# Nanobody designs against urease subunit gamma

The starting design is a 122-residue nanobody (VHH) that sits against a mostly helical face of urease subunit gamma from the Terrabacteria group. All structures and changes in binding described here come from computational prediction, not from experiment.

Target sequence: MQLTQREQEKLLIFVAAELARKRQQRGLKLNYPEAMAILTAEIMEAARDGRSVAEIMTFGTTILRREDVMDGIAEMITDVQVEATFPDGTKLVTLHDPIQE

Starting design: EVQLVESGGRLVRTGGSLRLSCAASGFTISNAVIGWFRQAPGKEREVVAAIFGDNEAAWHADSVKGRFTISRDNAKNTVYLQMNSLKPEDTAVYYCAAIDFNTATNSVYLYWGQGTQVTVSS

A model of the two together, with the target as the first chain:
């Protein structure tokens, strides 16, 4: 089965998130692009699973904790906007202050 | 304006080596994820390698592992794909792609280059 062009473009974000999770599994704190990659990938997967935007916005604050990231990263990532594909269409998901505790 | 410009694609013999370059402008690769994709005639585009711009974490697809190596030069804002032990199956247009995580807006942007042709002859 062939992937659509849009699905092919998303493969890079999922590979990036996998690399970031491997660093996290080694006990390393994540830098800015690593944190963004994980957040973005998790939002995209939740949307494909059919979760509502409201559910994803709540879920998005549980993905990474302040201790998971390097100093200053939580304060850098204040709003994250991801265009995500839901079963009923493509929507923009905005996470607010996703790295809290 | 963001641009990714691939270069280095050419005709090479089976078993040969080639290095592709992807020069980025309009963003700094140290805050990005850069990947190499390829598309052979009649096939879907596939990711072959990816690298974070600020560390040495790199990923290679199983089909190229041990033969291809992605690397970066942040001073030149450039990513490379070293391709060794080339096979006819590696014949494709190779594309550079980037995920730019814009630190000022926390936005995620995906960009594509125009592609460079690699042809591996018997």
């Amino acid at each position: 089965m062939q992937l659509t062009q849009r699905e092919q473009e998303k493969l890079l974000i999922f590979v990036a998130a996998e690399l970031a999770r491997k660093r996290q599994q080694r006990g390393l704190k994540l830098n800015y692009p690593e944190a963004m990659a994980i957040l973005t990938a998790e939002i995209m997967e939740a949307a494909r699973d059919g979760r509502s935007v409201a559910e994803i916005m709540t879920f998005g604050t549980t993905i990474l904790r302040r201790e998971d990231v390097m100093d200053g990263i939580a304060e850098m990532i204040t709003d994250v906007q991801v265009e995500a594909t839901f079963p009923d269409g493509t929507k923009l998901v905005t996470l607010h202050d996703p790295i809290q505790e | 304006e963001v641009q990714l410009v691939e270069s280095g694609g050419r005709l090479v013999r089976t078993g040969g080596s080639l290095r592709l370059s992807c020069a980025a402008s309009g963003f700094t690769i140290s805050n990005a994820v850069i990947g190499w994709f390829r598309q052979a005639p009649g096939k879907e585009r596939e990711v072959v390698a990816a690298i974070f711009g600020d560390n040495e974490a790199a990923w290679h697809a199983d089909s190229v592992k041990g033969r291809f190596t992605i690397s970066r030069d942040n001073a030149k804002n450039t990513v490379y794909l070293q391709m060794n032990s080339l096979k006819p199956e590696d014949t494709a247009v190779y594309y550079c792609a980037a995920i730019d995580f814009n630190t000022a807006t926390n936005s995620v942007y995906l960009y594509w280059g125009q592609g460079t042709q690699v042809t591996v002859s018997s």

Residues are numbered sequentially along each chain, not by an antibody scheme. The binder's Val33 (CDR1), Phe52 and Trp59 (CDR2), and Ile99 and Phe101 (CDR3) cover a hydrophobic target patch that includes Leu12, Ile13, Val15, Ala16, Leu19 and Pro33. Nearby, binder Asp54 and Asn55 hydrogen-bond to target Asn31 and Glu34 respectively. CDR3 also reaches target Tyr32 and Met76, while framework residues Phe37 and Arg45 meet target Leu12 and Gln8.

## Phenylalanine in place of Leu110

Phenylalanine in place of the binder's Leu110, in CDR3, is predicted to boost binding. Leucine rests against target Glu9, and the larger ring also reaches Ile13. Binder Phe37 and Trp112 gain contacts with target Gln8 and Gln5, suggesting a closer fit along this helix. The replacement is carried forward.

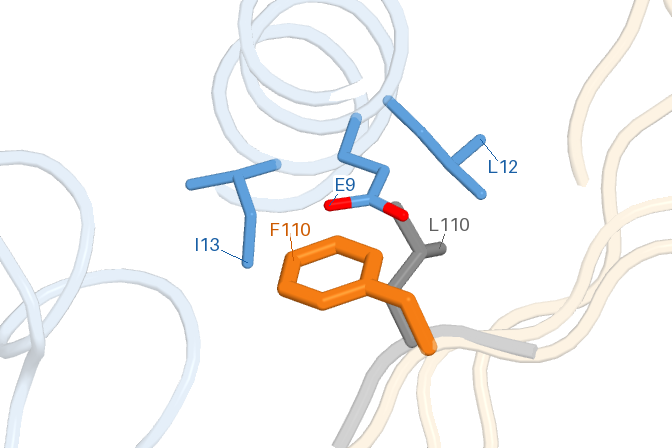
Binder Leu110 (gray) and its phenylalanine replacement (orange), with target Glu9, Leu12 and Ile13 (blue). Only one of the repeated predictions is pictured each time, with dashes for its possible hydrogen bonds; the discussion ignores those that don't recur across predictions.

## Leucine in place of Ile99

With leucine in place of Ile99 in CDR3, predicted affinity is lower than for the best design so far. Both isomers contact target Leu12 and Ile13, but binder Phe101 loses target Ile13, even as binder Phe37 gains target Leu11. Isoleucine's branching may position the nearby ring better, and Ile99 stays.

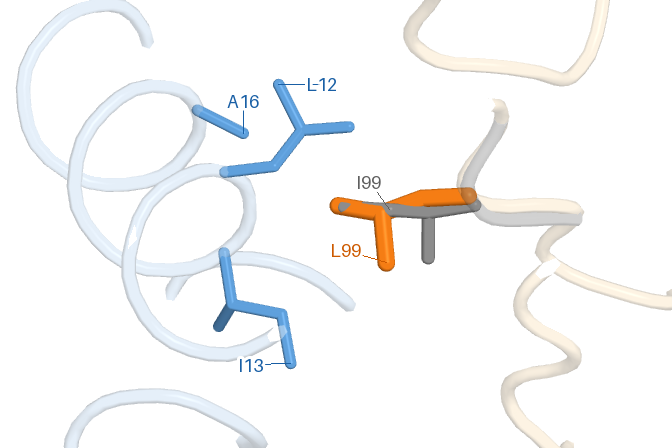
Leucine in place of Ile99, with target Leu12, Ile13 and Ala16.

## Methionine in place of Phe52

Methionine in place of Phe52 in CDR2 leaves predicted binding about the same. It keeps the ring's contacts with target Ala16, Leu19, Pro33 and Glu34, losing only Ala20. A long, flexible hydrophobic chain can apparently stand in for the ring. Phe52 is retained.

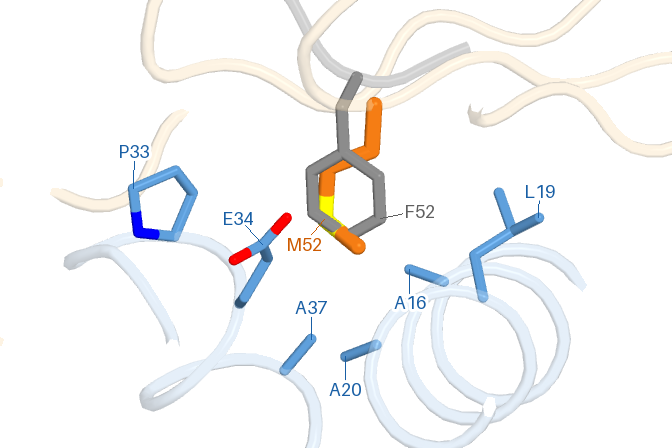
Methionine in place of Phe52, with target Ala16, Leu19, Ala20, Pro33 and Glu34.

## Leucine in place of Thr103

The design with leucine in place of Thr103 in CDR3 is equivalent by the score. Leucine keeps target Tyr32 but gives up Met76. Elsewhere, binder Asp54 meets target Pro33 and binder Ser107 hydrogen-bonds to target Gln81, perhaps offsetting the loss. The replacement is not kept.

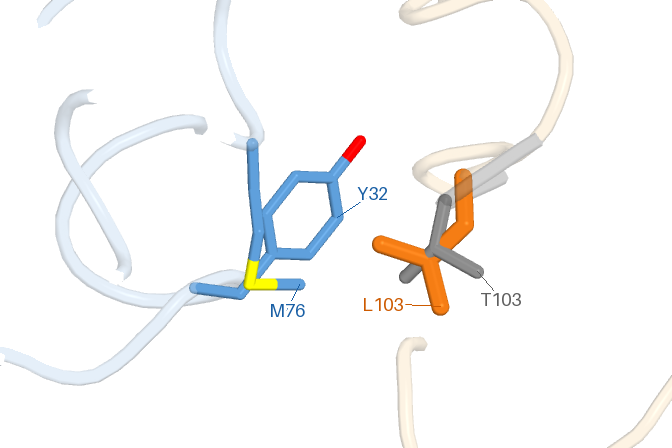
Leucine in place of Thr103, beside target Tyr32 and Met76.

## Serine in place of Asp54

Predicted affinity is higher with serine in place of Asp54 in CDR2. Both residues hydrogen-bond to target Asn31, so the contacts do not explain the gain. Possibly a small neutral group costs less to withdraw from water than a carboxylate. Ser54 joins Phe110 in the best design so far.

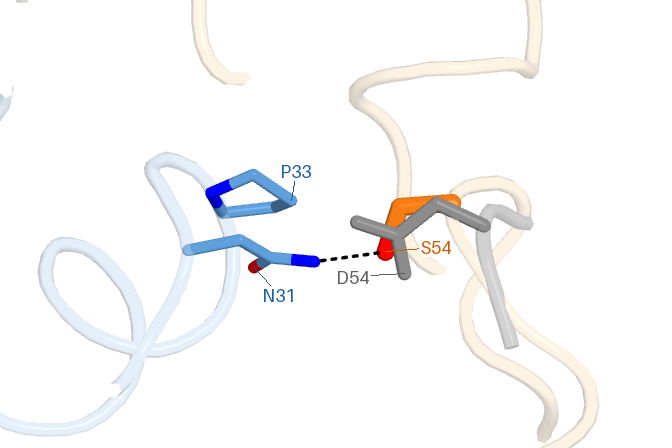
Serine in place of Asp54, near target Asn31 and Pro33.

## Tyrosine in place of Ser54

Tyrosine in place of the new Ser54 is predicted to diminish binding. The hydrogen bond to target Asn31 survives, and the tyrosine also lies against that residue. Added contact is evidently not enough, and the bulky ring may be awkward at this polar spot. Ser54 stays.

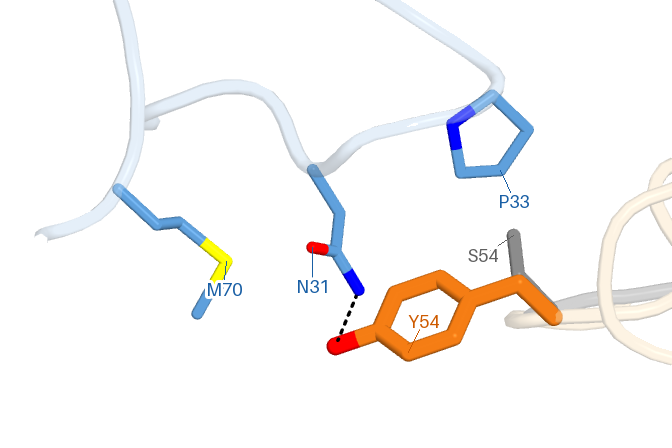
Tyrosine in place of Ser54, with target Asn31, Pro33 and Met70.

## Phenylalanine in place of Val33

Phenylalanine in place of Val33 in CDR1 makes little difference to predicted affinity. Valine touches target Leu12 and Ala16, and the ring extends this to Val15 and Leu19. The contacts do not show why wider hydrophobic coverage brings no gain. The best design so far is unchanged.

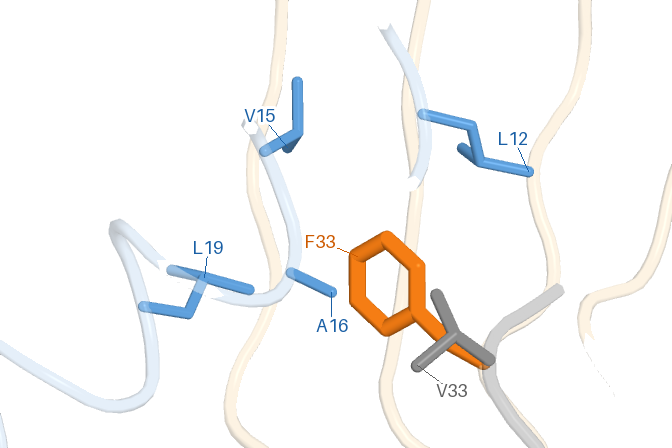
Phenylalanine in place of Val33, along target Leu12, Val15, Ala16 and Leu19.

## Threonine in place of Phe52, tyrosine in place of Trp59

A design with threonine in place of Phe52 and tyrosine in place of Trp59, both in CDR2, is far inferior by the score. Phe52 lies against target Ala16, Leu19, Pro33, Glu34 and Ala37, whereas threonine only grazes Ala16, Leu19 and Glu34. Tyr59 keeps tryptophan's contacts with target Val15 and Leu19. Lost hydrophobic bulk at position 52 is a plausible cause, though neither replacement is tested alone. Both are dropped.

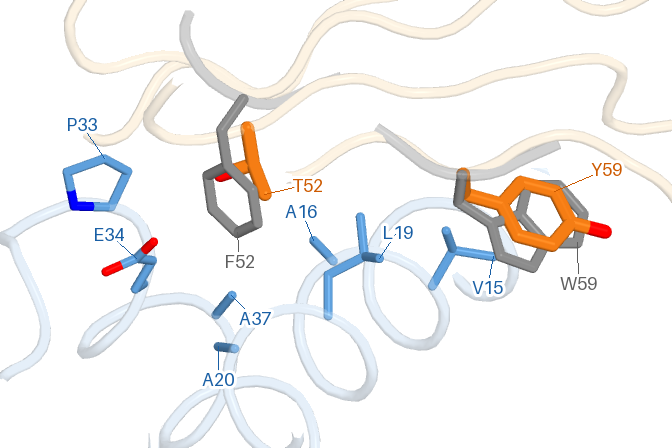
Threonine in place of Phe52 and tyrosine in place of Trp59, with target Val15, Ala16, Leu19, Pro33 and Glu34.

## Serine in place of Asn31, isoleucine in place of Phe52

Serine in place of the binder's Asn31 (CDR1), together with isoleucine in place of Phe52, lowers predicted affinity. Asparagine only brushes target Tyr32 and Pro33, and serine only Pro33. Isoleucine holds target Leu19 and Pro33 but loses Ala16, Glu34 and Ala37. It may be too short to span the site, although serine could contribute to the decline. Neither is kept.

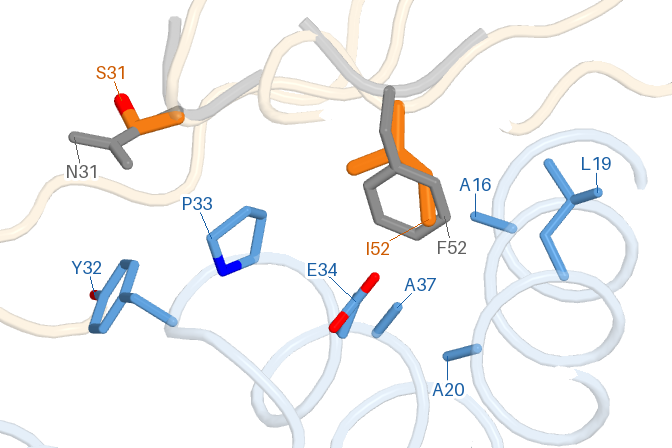
Isoleucine in place of Phe52 and serine in place of binder Asn31, with target Ala16, Leu19, Tyr32 and Pro33.

## Aspartate in place of Ser30

Predicted binding holds steady with aspartate in place of Ser30 in CDR1. Neither residue makes lasting contact with the target, so the new charge probably faces solvent. Ser30 remains.

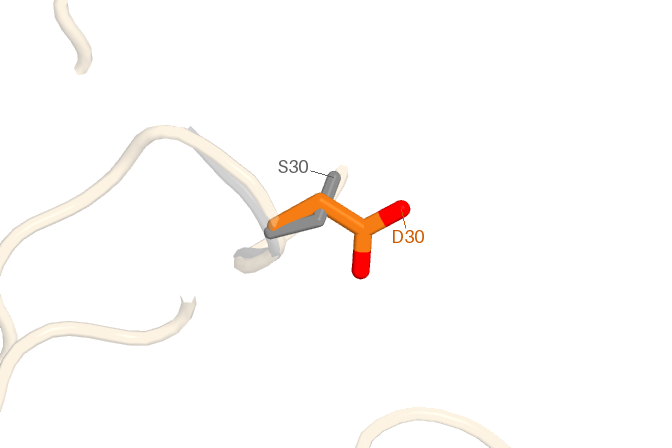
Aspartate in place of Ser30, with no target residue near enough to draw.

## Asparagine in place of Phe110

Asparagine in place of Phe110 is predicted to diminish binding. In this comparison both residues contact only target Glu9, which leaves the decline unexplained by contacts. Since leucine also ranks below phenylalanine, a broad ring probably covers this surface better. Phe110 stays.

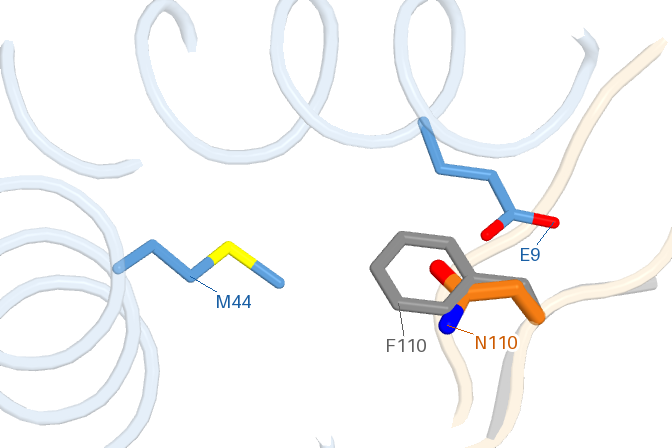
Asparagine in place of Phe110, with target Glu9 and Met44.

## Serine in place of Asn102

Serine in place of Asn102 in CDR3 is level with the best design so far by the score. The hydrogen bond to target Tyr32 comes from the binder's backbone and persists, which likely explains the tolerance. Asn102 is retained.

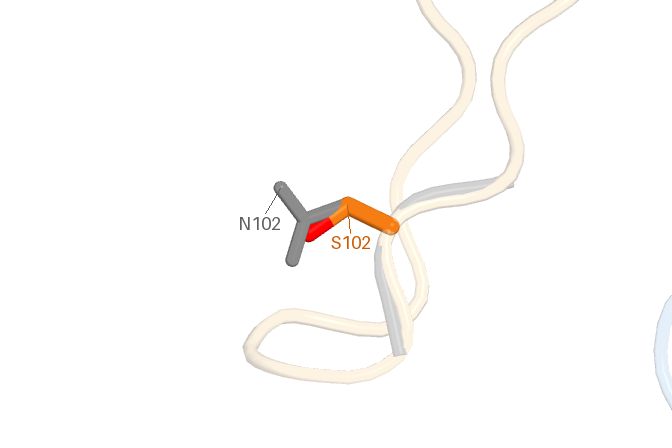
Serine in place of Asn102, with no target residue close enough to show.

## Glycine in place of Asn55, arginine in place of Thr103

With glycine in place of Asn55 (CDR2) and arginine in place of Thr103 (CDR3), predicted affinity is about the same. Glycine forfeits the hydrogen bond to target Glu34 and only skims target Asn31, while arginine keeps target Tyr32 and Met76. Small shifts may compensate: binder Asn31 settles against target Tyr32, and the backbone of binder Ser54 bonds to target Asn31. The backbone bond to target Tyr32 also passes from binder Asn102 to Phe101. Neither replacement is adopted.

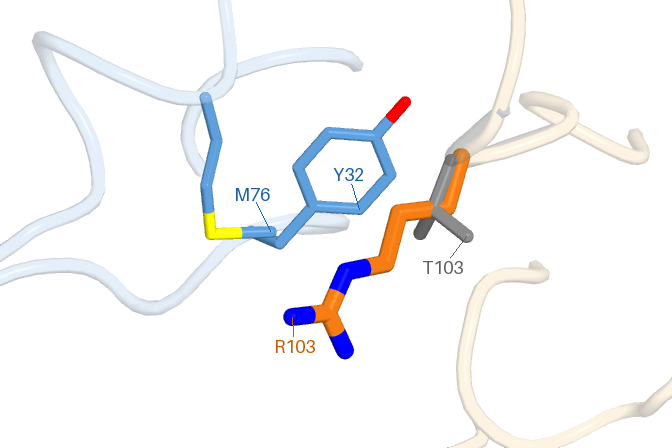
Arginine in place of Thr103, beside target Tyr32 and Met76.

## Aspartate in place of Ala98, lysine in place of Asn106

Aspartate in place of Ala98 and lysine in place of Asn106, both in CDR3, are predicted to diminish binding sharply. Lysine trades asparagine's hydrogen bonds to target Tyr32 and the backbone of Met76 and Asp79 for a bond to Thr78. Binder Phe52 loses target Ala37, and binder Asn102 loses its bond to target Tyr32. Position 98 stays in marginal contact with target Leu12, but now puts a charge beside the hydrophobic patch. Either replacement could be responsible, and both are dropped.

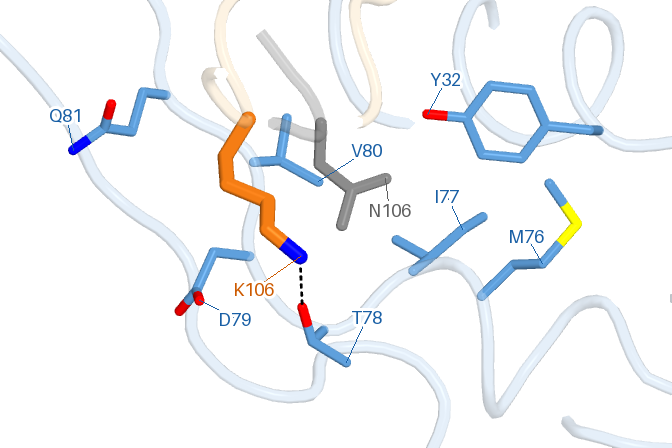
Lysine in place of Asn106, with target Tyr32 and Met76 through Gln81.

## Asparagine in place of Val108

Asparagine in place of Val108 in CDR3 is inferior by the score. Valine leans on target Thr40, while asparagine finds no stable partner. Binder Phe101 also loses target Ile13, and binder Asn106 loses its bonds to the backbone of target Asp79 and Gln81. Valine may brace the loop, and it stays.

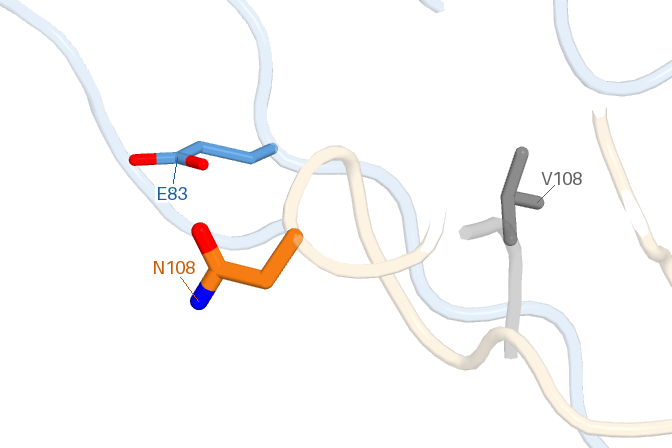
Asparagine in place of Val108, with the old binder overlaid on the new pose, near target Glu83.

## Tryptophan in place of Asn106

Tryptophan in place of Asn106 leaves predicted affinity essentially unchanged. Asparagine's side-chain hydrogen bonds vanish, and binder Thr103 loses target Met76. However, contact with target Asp79 and backbone pairing with target Gln81 persist, and binder Val108 joins that pairing. Those side-chain bonds thus seem replaceable, so their loss alone may not explain the earlier lysine design. Asn106 is retained.

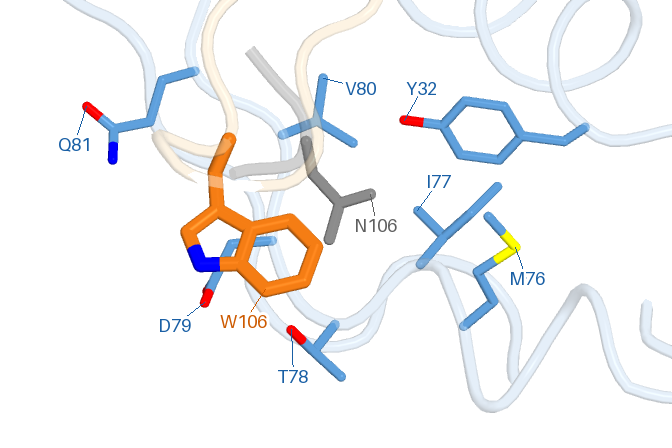
Tryptophan in place of Asn106, with target Tyr32 and Met76 through Gln81.

## Phenylalanine in place of Val33, glycine in place of Glu56

Phenylalanine in place of Val33, combined with glycine in place of Glu56 in CDR2, is predicted to boost binding. The ring again adds target Val15 and Leu19, while binder Phe52 loses target Ala37. Position 56 has no sustained target contact before or after. Because Phe33 alone makes little difference, glycine appears to matter, by itself or with the ring, perhaps through loop flexibility or removal of a charge. Both are kept.

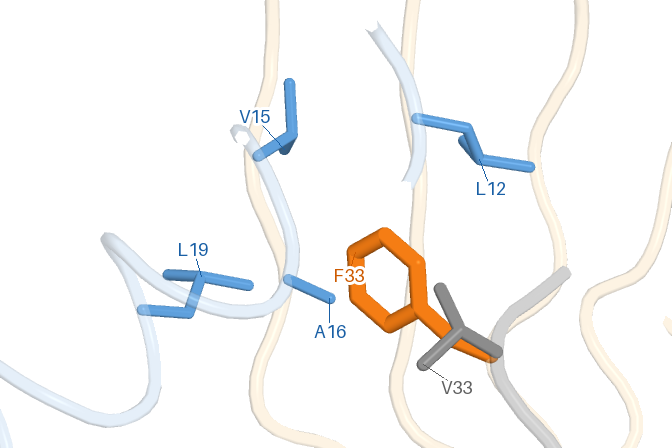
Phenylalanine in place of Val33, against target Leu12, Val15, Ala16 and Leu19.

## The best design overall

The best design carries Phe33, Ser54, Gly56 and Phe110. Its predicted affinity is far higher than that of the start, and its interface is modelled with confidence.

Final design: EVQLVESGGRLVRTGGSLRLSCAASGFTISNAFIGWFRQAPGKEREVVAAIFGSNGAAWHADSVKGRFTISRDNAKNTVYLQMNSLKPEDTAVYYCAAIDFNTATNSVYFYWGQGTQVTVSS

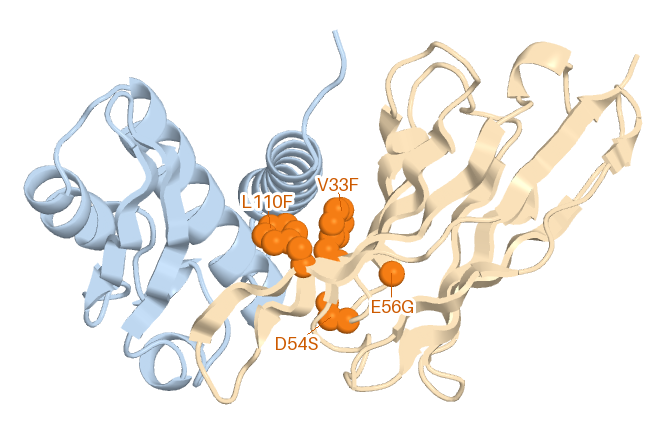
The final complex, with the target pale blue, the binder pale orange and side chains that differ from the start as orange spheres.

## What this target wants from a binder

The predictions favor a hydrophobic binder surface over the target's helices, built from positions 33, 52, 59, 99 and 101. Position 52 does best with a long nonpolar side chain, phenylalanine or methionine, and 99 with isoleucine rather than leucine. Phenylalanine is favored at 110, and at 33 when paired with Gly56. Phe101 makes broad contact but is never varied.

Around this core, the predictions favor a small neutral hydrogen-bonding residue at 54 and nonpolar valine at 108. Binder positions 30, 55, 102 and 103 tolerate the replacements tried, and 106 accepts tryptophan with its backbone pairing intact.

The predictions argue against tyrosine or aspartate at 54 and asparagine at 108 or 110. On the less certain evidence of paired replacements, they also disfavor short branched residues at 52 and the combination of Asp98 with Lys106.